# A minibinder against a baseplate hub subunit

A proline in a strand of the target, a baseplate hub subunit, offered a small nonpolar surface on which several side chains of a 69-residue minibinder converged. The site also included a pair of helical histidines and a patch near the target's amino terminus. All structures and binding effects here came from computation rather than experiment.

Target sequence: MRKHTPRHIPKYNVTYRPLTIGDLDDTDNFIIEGDVFRHQRDYVYIMALFDSINKETVDLQIKCPECGELIKFVLNRHHIMVDEYEEKLYGNEIKISVEPHRTGKEELPELIKFVVIDGEQILWDDCKESEKEAVLDSIDYPVFKSINSALDKPAIVANIPVRCSCGYEHIVALRGLEAFLKVVG

Starting binder: MEQYIFRLPYGEDEEILKKAKELAEKYKKVKPKYIQLNENEFGEEYVLVSAFDGKKQVEVIFYLEEEEQ

A model of the two together, with the target as the first chain:
């Protein structure tokens, strides 16, 4: 298809265009319509990148850790998957539900969707200031680590088996937009 | 890289992954190295079986479809 032709991704209900020279990985100008989380935005970005080069594949290579020779392989856009966010309740007596990042730079309070206090589910935006303070004070270090671990899980991923001429076999694992940009760019 | 495209009826994830592995081994005579269930940007679901023929990448792709009545 010609450059600038919009495309739609049904699973995210998002419309995007192929990338242009002026696009940066921190901008969302390639998204024409739709509201997506950061990891989903990264998927749209990489699809827009493939559209902009009008290719289904990219020829890549890695250095074999066993013999040092270059292993040539192919990344196809169909290798690209999304590890989706798994919604979960966090906390001890006070439970919280957290949404994944949109910008990648949000602080935890910006990501709280709702809380459960005394068995009652309350939207974060409906909480009184005293309730918000109590919820934030209830987040101990183990809970905080669990939430951050879960927030880091959603990502675009690709897993591509490779075989070196020396017999070494490996699965090349790409995770996150930065990893893809290093190999596609 | 060599690619082969087939179709497979919908089913439980474990069953369709097992079936795709078996069919890839049977028809393309390859030993699967990685198997994944994915959905592309067009909403099409498929099982991707990745393997080798020597050093050459071989991929067998099974698009999921509804069974005919």

Each step made one or two replacements in the binder and was compared with the baseline, the best design up to that point.

## The proline and the histidine pair

The first step combined Phe52→His and Glu59→Lys. In the binder's third strand, Phe52 had packed against target Pro161, Val162 and Arg163, while Glu59, in the fourth, had hydrogen-bonded to target His78 and His79. Together the replacements were predicted to weaken binding greatly, and no reliable pose emerged. Either a more polar ring on the proline or a reversed charge beside the histidines could have been responsible.

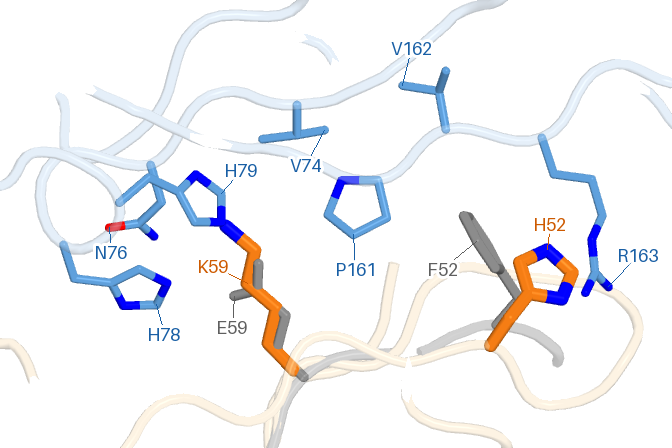
Phe52→His and Glu59→Lys are overlaid on the baseline pose near target Pro161, His78 and His79, with old side chains gray, new ones orange and target residues blue. Here and below, any dashes link polar atoms that lie close in one sampled model; the text counts only contacts that most of the models share.

Asn38→Tyr altered a second-strand residue that had hydrogen-bonded to the backbone of target His78 and Ile80 and touched Met81. The variant was inferior by the score. Tyrosine lay against target His79 and Met81 but made neither hydrogen bond, suggesting that extra packing could not substitute for a small amide fitted to the backbone.

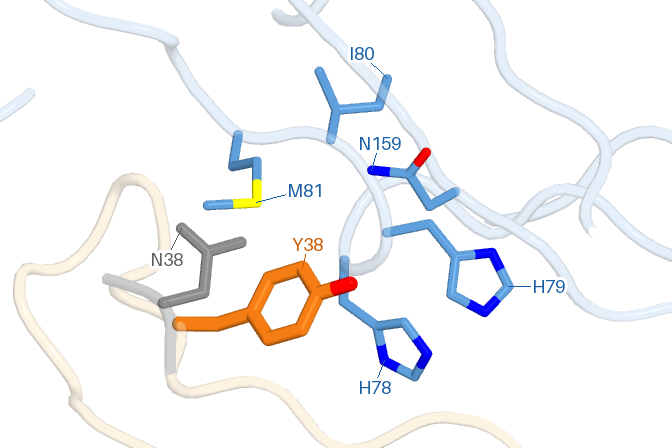
Asn38→Tyr is shown with target His78, His79, Ile80 and Met81.

Asn38→Glu changed the same backbone-bonding residue. Predicted binding weakened sharply, and the binder could not be placed with confidence. Glutamate is longer, charged and unable to donate a hydrogen bond, any of which might have spoiled the fit.

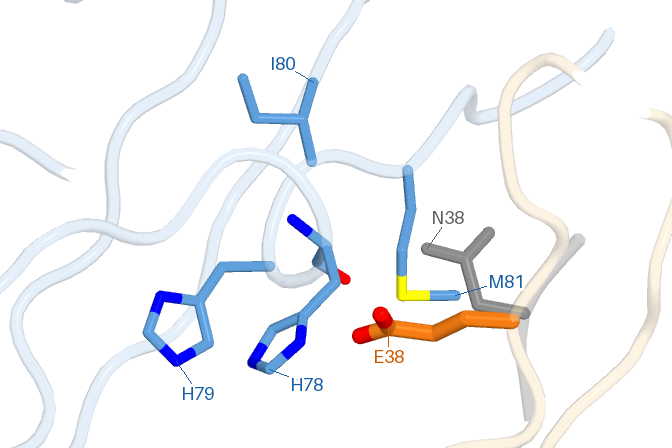
Asn38→Glu is overlaid on the baseline pose beside target His78, Ile80 and Met81.

Lys55→Met fell in a binder loop, where lysine had touched only target Ser165. This design was far superior by the score and became the baseline. Methionine extended across target Arg163, Cys164 and Ser165, and binder Leu48 came into contact with the histidines. A flexible, uncharged chain probably settled more easily beside the arginine than a positive one had.

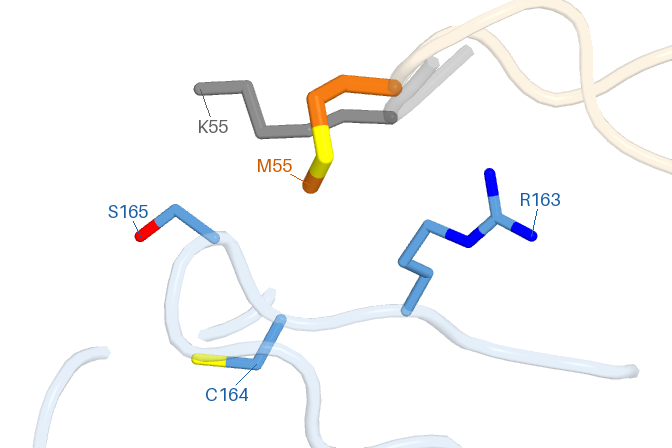
Lys55→Met is shown against target Arg163, Cys164 and Ser165.

Leu48→Phe was then paired with Glu59→Lys. Both original residues, on adjacent binder strands, had touched target His78 and His79, with the glutamate hydrogen-bonding to His79. The pair was predicted to weaken binding severely and yielded no trustworthy pose. Lysine at 59 had now appeared in both double replacements that lost their pose, making it suspect, though it was never tested alone.

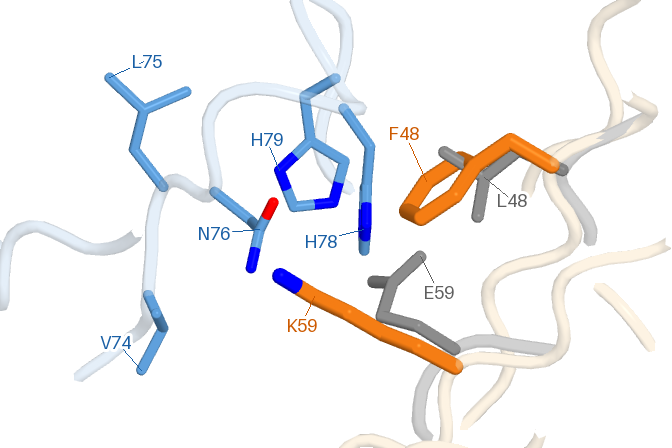
Leu48→Phe and Glu59→Lys are overlaid on the baseline pose near target His78 and His79.

## The strand around Asn159 and Pro161

Tyr34→Leu replaced a second-strand ring that had packed on target Asn159, Pro161 and Ile171 and hydrogen-bonded to Asn159. It was predicted to strengthen binding and was carried forward. Leucine still touched Asn159 and Pro161 but gave up Ile171 and the hydrogen bond. Those losses did not explain the gain, although a compact hydrophobic group may have sat more comfortably on the proline.

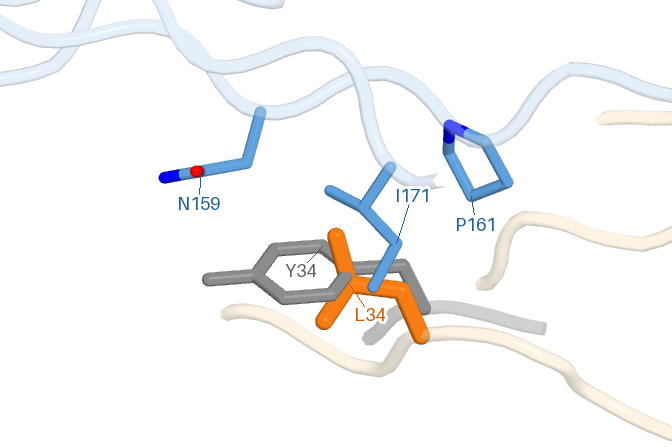
Tyr34→Leu is shown with target Asn159, Pro161 and Ile171.

Ser50→Ala removed the hydroxyl from a third-strand residue resting on target Pro161. By the score, the result was inferior. Alanine kept the same contact, so the structure offered no clear reason.

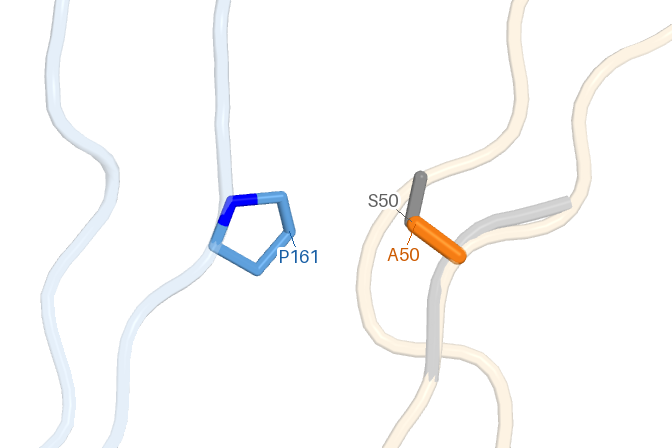
Ser50→Ala is shown beside target Pro161.

## Lys11 and the helix at Arg77

Glu39→Arg reversed the charge of a second-strand residue that had packed against target Lys11 and bonded to it through its own backbone. The computation predicted weaker binding. The backbone hydrogen bond survived but the packing disappeared, perhaps because the two positive side chains avoided each other.

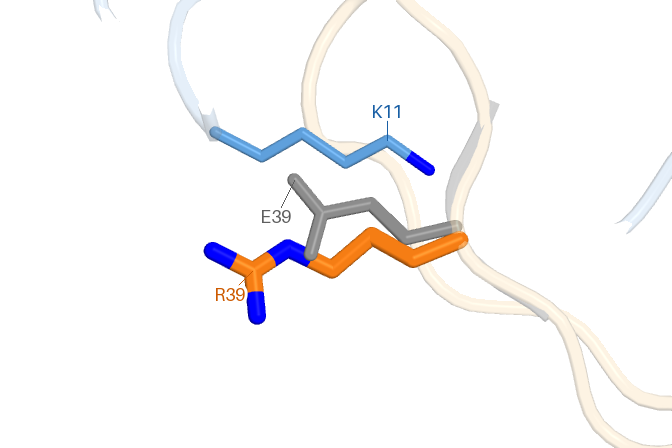
Glu39→Arg is shown next to target Lys11.

The next step joined Asn40→Phe with Glu59→Asp. Binder Asn40 had only grazed target Lys11 and Tyr43, whereas Glu59 had hydrogen-bonded to both histidines. This variant proved inferior by the score. Phenylalanine reached target Arg77 and His78, while aspartate bonded only to His79. The shorter acid may have lacked reach, but its effect could not be separated from that of the new ring.

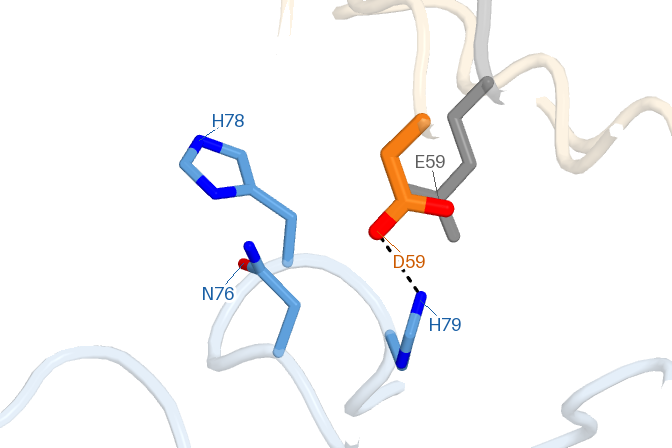
Glu59→Asp is shown with target Asn76, His78 and His79.

## The margins of the site

Lys33→Ala shortened a second-strand residue that had touched target Pro161 and formed a salt bridge with Glu169, close to the positive Arg163. Predicted binding was essentially unchanged, and the baseline stayed. Alanine retained only the proline contact. Losing an attraction and a repulsion together may have roughly canceled out.

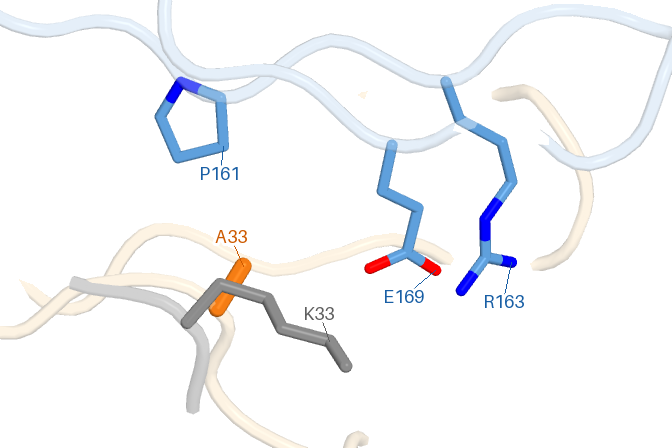
Lys33→Ala is shown with target Pro161, Arg163 and Glu169.

Gln3→Leu changed a first-strand residue that had just brushed target Asn76 and His78. The score hardly moved, so it was not adopted. Leucine only skimmed Asn76, consistent with a position too peripheral to matter much.

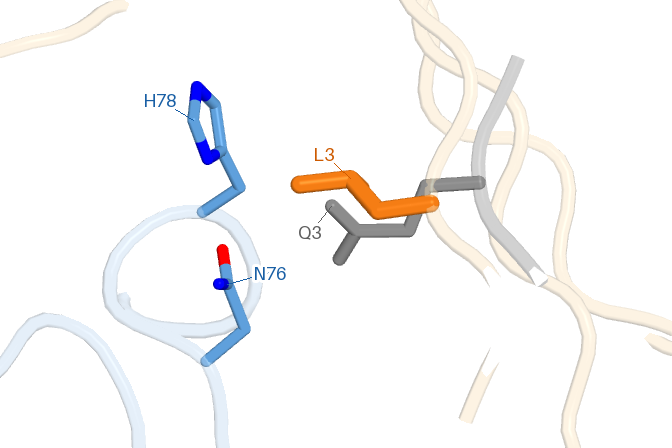
Gln3→Leu is shown near target Asn76 and His78.

## The surface from Met81 to Arg163

Gln36→Glu and Ser50→Asp introduced acids where the binder had touched target Met81 and Pro161, respectively. The combination was predicted to weaken binding. Both contacts persisted and Asp50 added a hydrogen bond to target His79, but binder Glu39 lost hold of target Lys11. Placing charges against nonpolar surfaces may have been costly, though neither replacement was isolated.

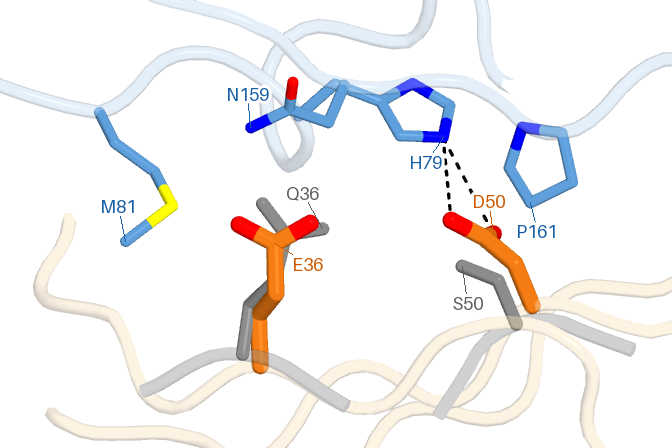
Gln36→Glu and Ser50→Asp are shown with target His79, Met81 and Pro161.

Phe52→Tyr added a hydroxyl to the binder ring lying on target Pro161, Val162 and Arg163. It was about level with the baseline by the score and was not retained. Tyrosine preserved that packing and hydrogen-bonded to target Glu169. The ring apparently mattered more than the extra bond, which may only have replaced bonds to water.

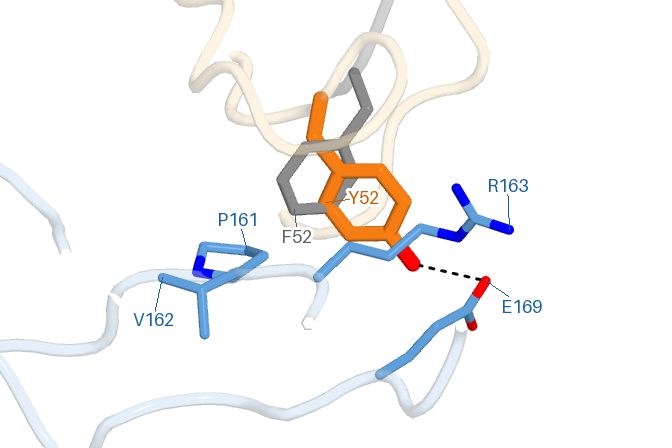
Phe52→Tyr is shown against target Pro161, Val162, Arg163 and Glu169.

## The patch at Ile9, Tyr43 and Met47

Glu41→Gln neutralized a binder loop residue that had packed on target Ile9, Tyr43 and Met47, bonded to Tyr43 through its backbone, and formed a salt bridge with Arg77. Predicted binding held steady, leaving the baseline in place. Glutamine kept the packing and hydrogen-bonded to target Tyr16 and Arg77, so the negative charge seemed dispensable.

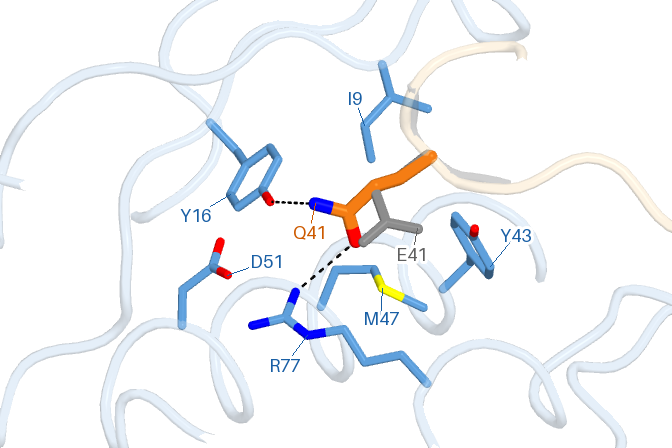
Glu41→Gln is shown among target Ile9, Tyr16, Tyr43, Met47 and Arg77.

Glu41→Arg changed that same salt-bridging residue, together with Ile61→Leu, a fourth-strand position touching target His78. The pair was superior by the score and became the baseline. Arginine packed on target Ile9, Met47 and Arg77 and formed a salt bridge with Glu56, despite the like charge of Arg77 nearby. Leucine stayed on His78. The new bridge was a plausible contributor, but credit belonged to the pair.

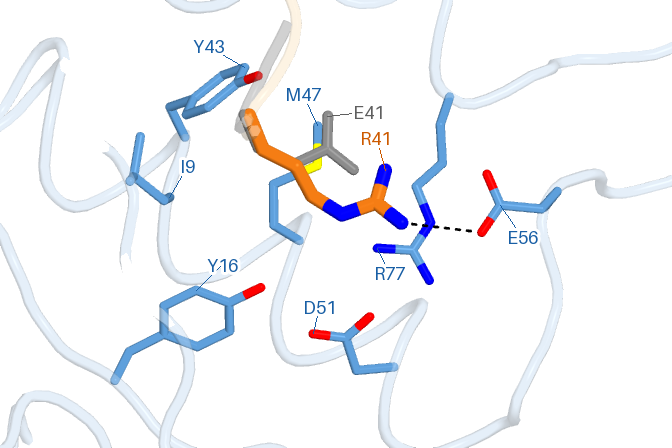
Glu41→Arg is shown with target Ile9, Met47, Glu56 and Arg77.

## Around Arg163 and Glu169

Phe52→Asp put a short acid in place of the binder ring covering target Pro161, Val162 and Arg163. A large weakening of binding was predicted. Aspartate scarcely reached Arg163, and binder Met55 also lost its contacts with target residues 163–165. The ring probably supplied packing of its own and supported the neighboring loop.

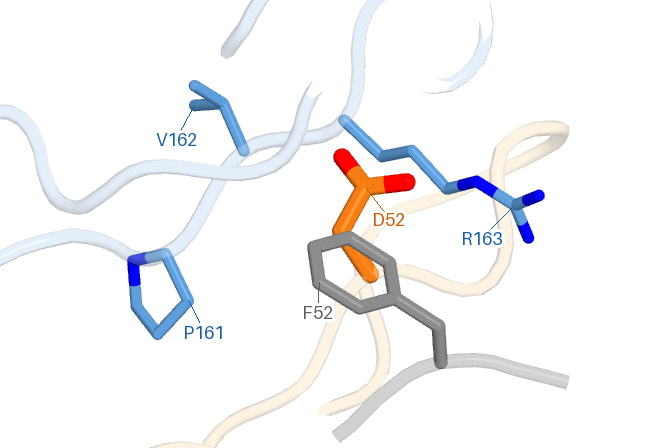
Phe52→Asp is shown beside target Pro161, Val162 and Arg163.

Lys33→Arg came with Glu39→Leu. Binder Lys33 had touched target Pro161 and paired with Glu169, while Glu39 had lain against target Lys11. The variant was far inferior by the score. Both new residues preserved those contacts, although binder Asn38 lost its bond to target Ile80 and binder Tyr46 its packing on target His78. Removing the acid near Lys11 may have contributed, but the contacts did not account for so large a drop.

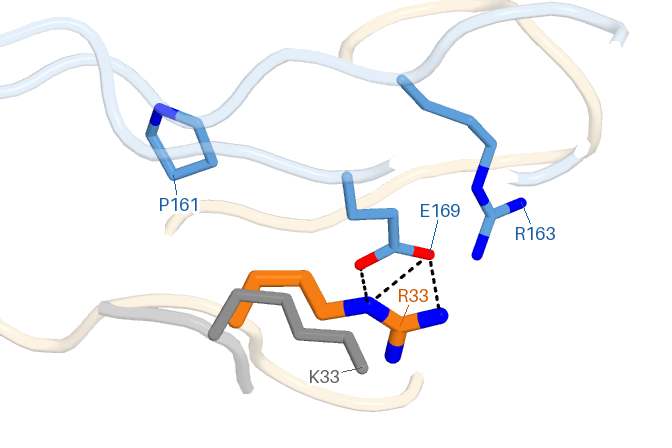
Lys33→Arg is shown with target Pro161, Arg163 and Glu169.

## What the target wanted from a binder

The best design carried Tyr34→Leu, Glu41→Arg, Lys55→Met and Ile61→Leu. It was far superior to the start by the score, with a confidently predicted interface.

Final binder: MEQYIFRLPYGEDEEILKKAKELAEKYKKVKPKLIQLNENRFGEEYVLVSAFDGMKQVEVLFYLEEEEQ

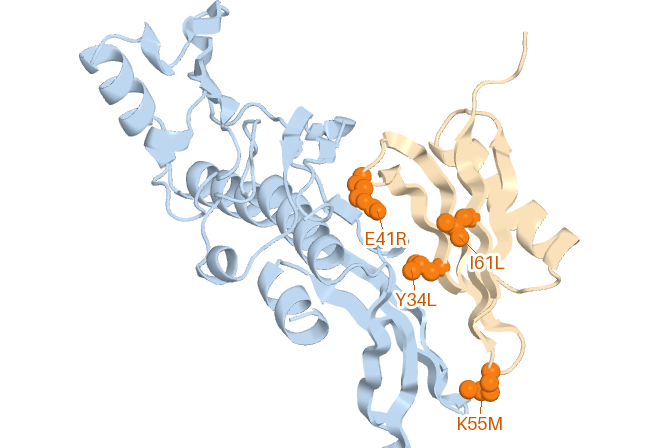
The final complex shows the target in pale blue, the binder in pale orange and the replaced side chains as orange spheres.

Around target Pro161 and Arg163, the predictions favored nonpolar packing from the binder: phenylalanine or tyrosine at 52, methionine at 55 and leucine at 34, with serine retained at 50. Along target residues 78–81, they favored asparagine at 38 to engage the backbone and, less certainly, glutamate at 59 to bond to the histidines. Binder position 39 did best as glutamate beside target Lys11. Position 41 accepted glutamate, glutamine or arginine, all long chains with polar tips, and arginine was favored in combination with Leu61.

Binder positions 3 and 33 tolerated leucine and alanine, respectively. The predictions argued against aspartate at 52, tyrosine or glutamate at 38, arginine at 39, alanine at 50 and, on evidence from paired replacements only, lysine at 59.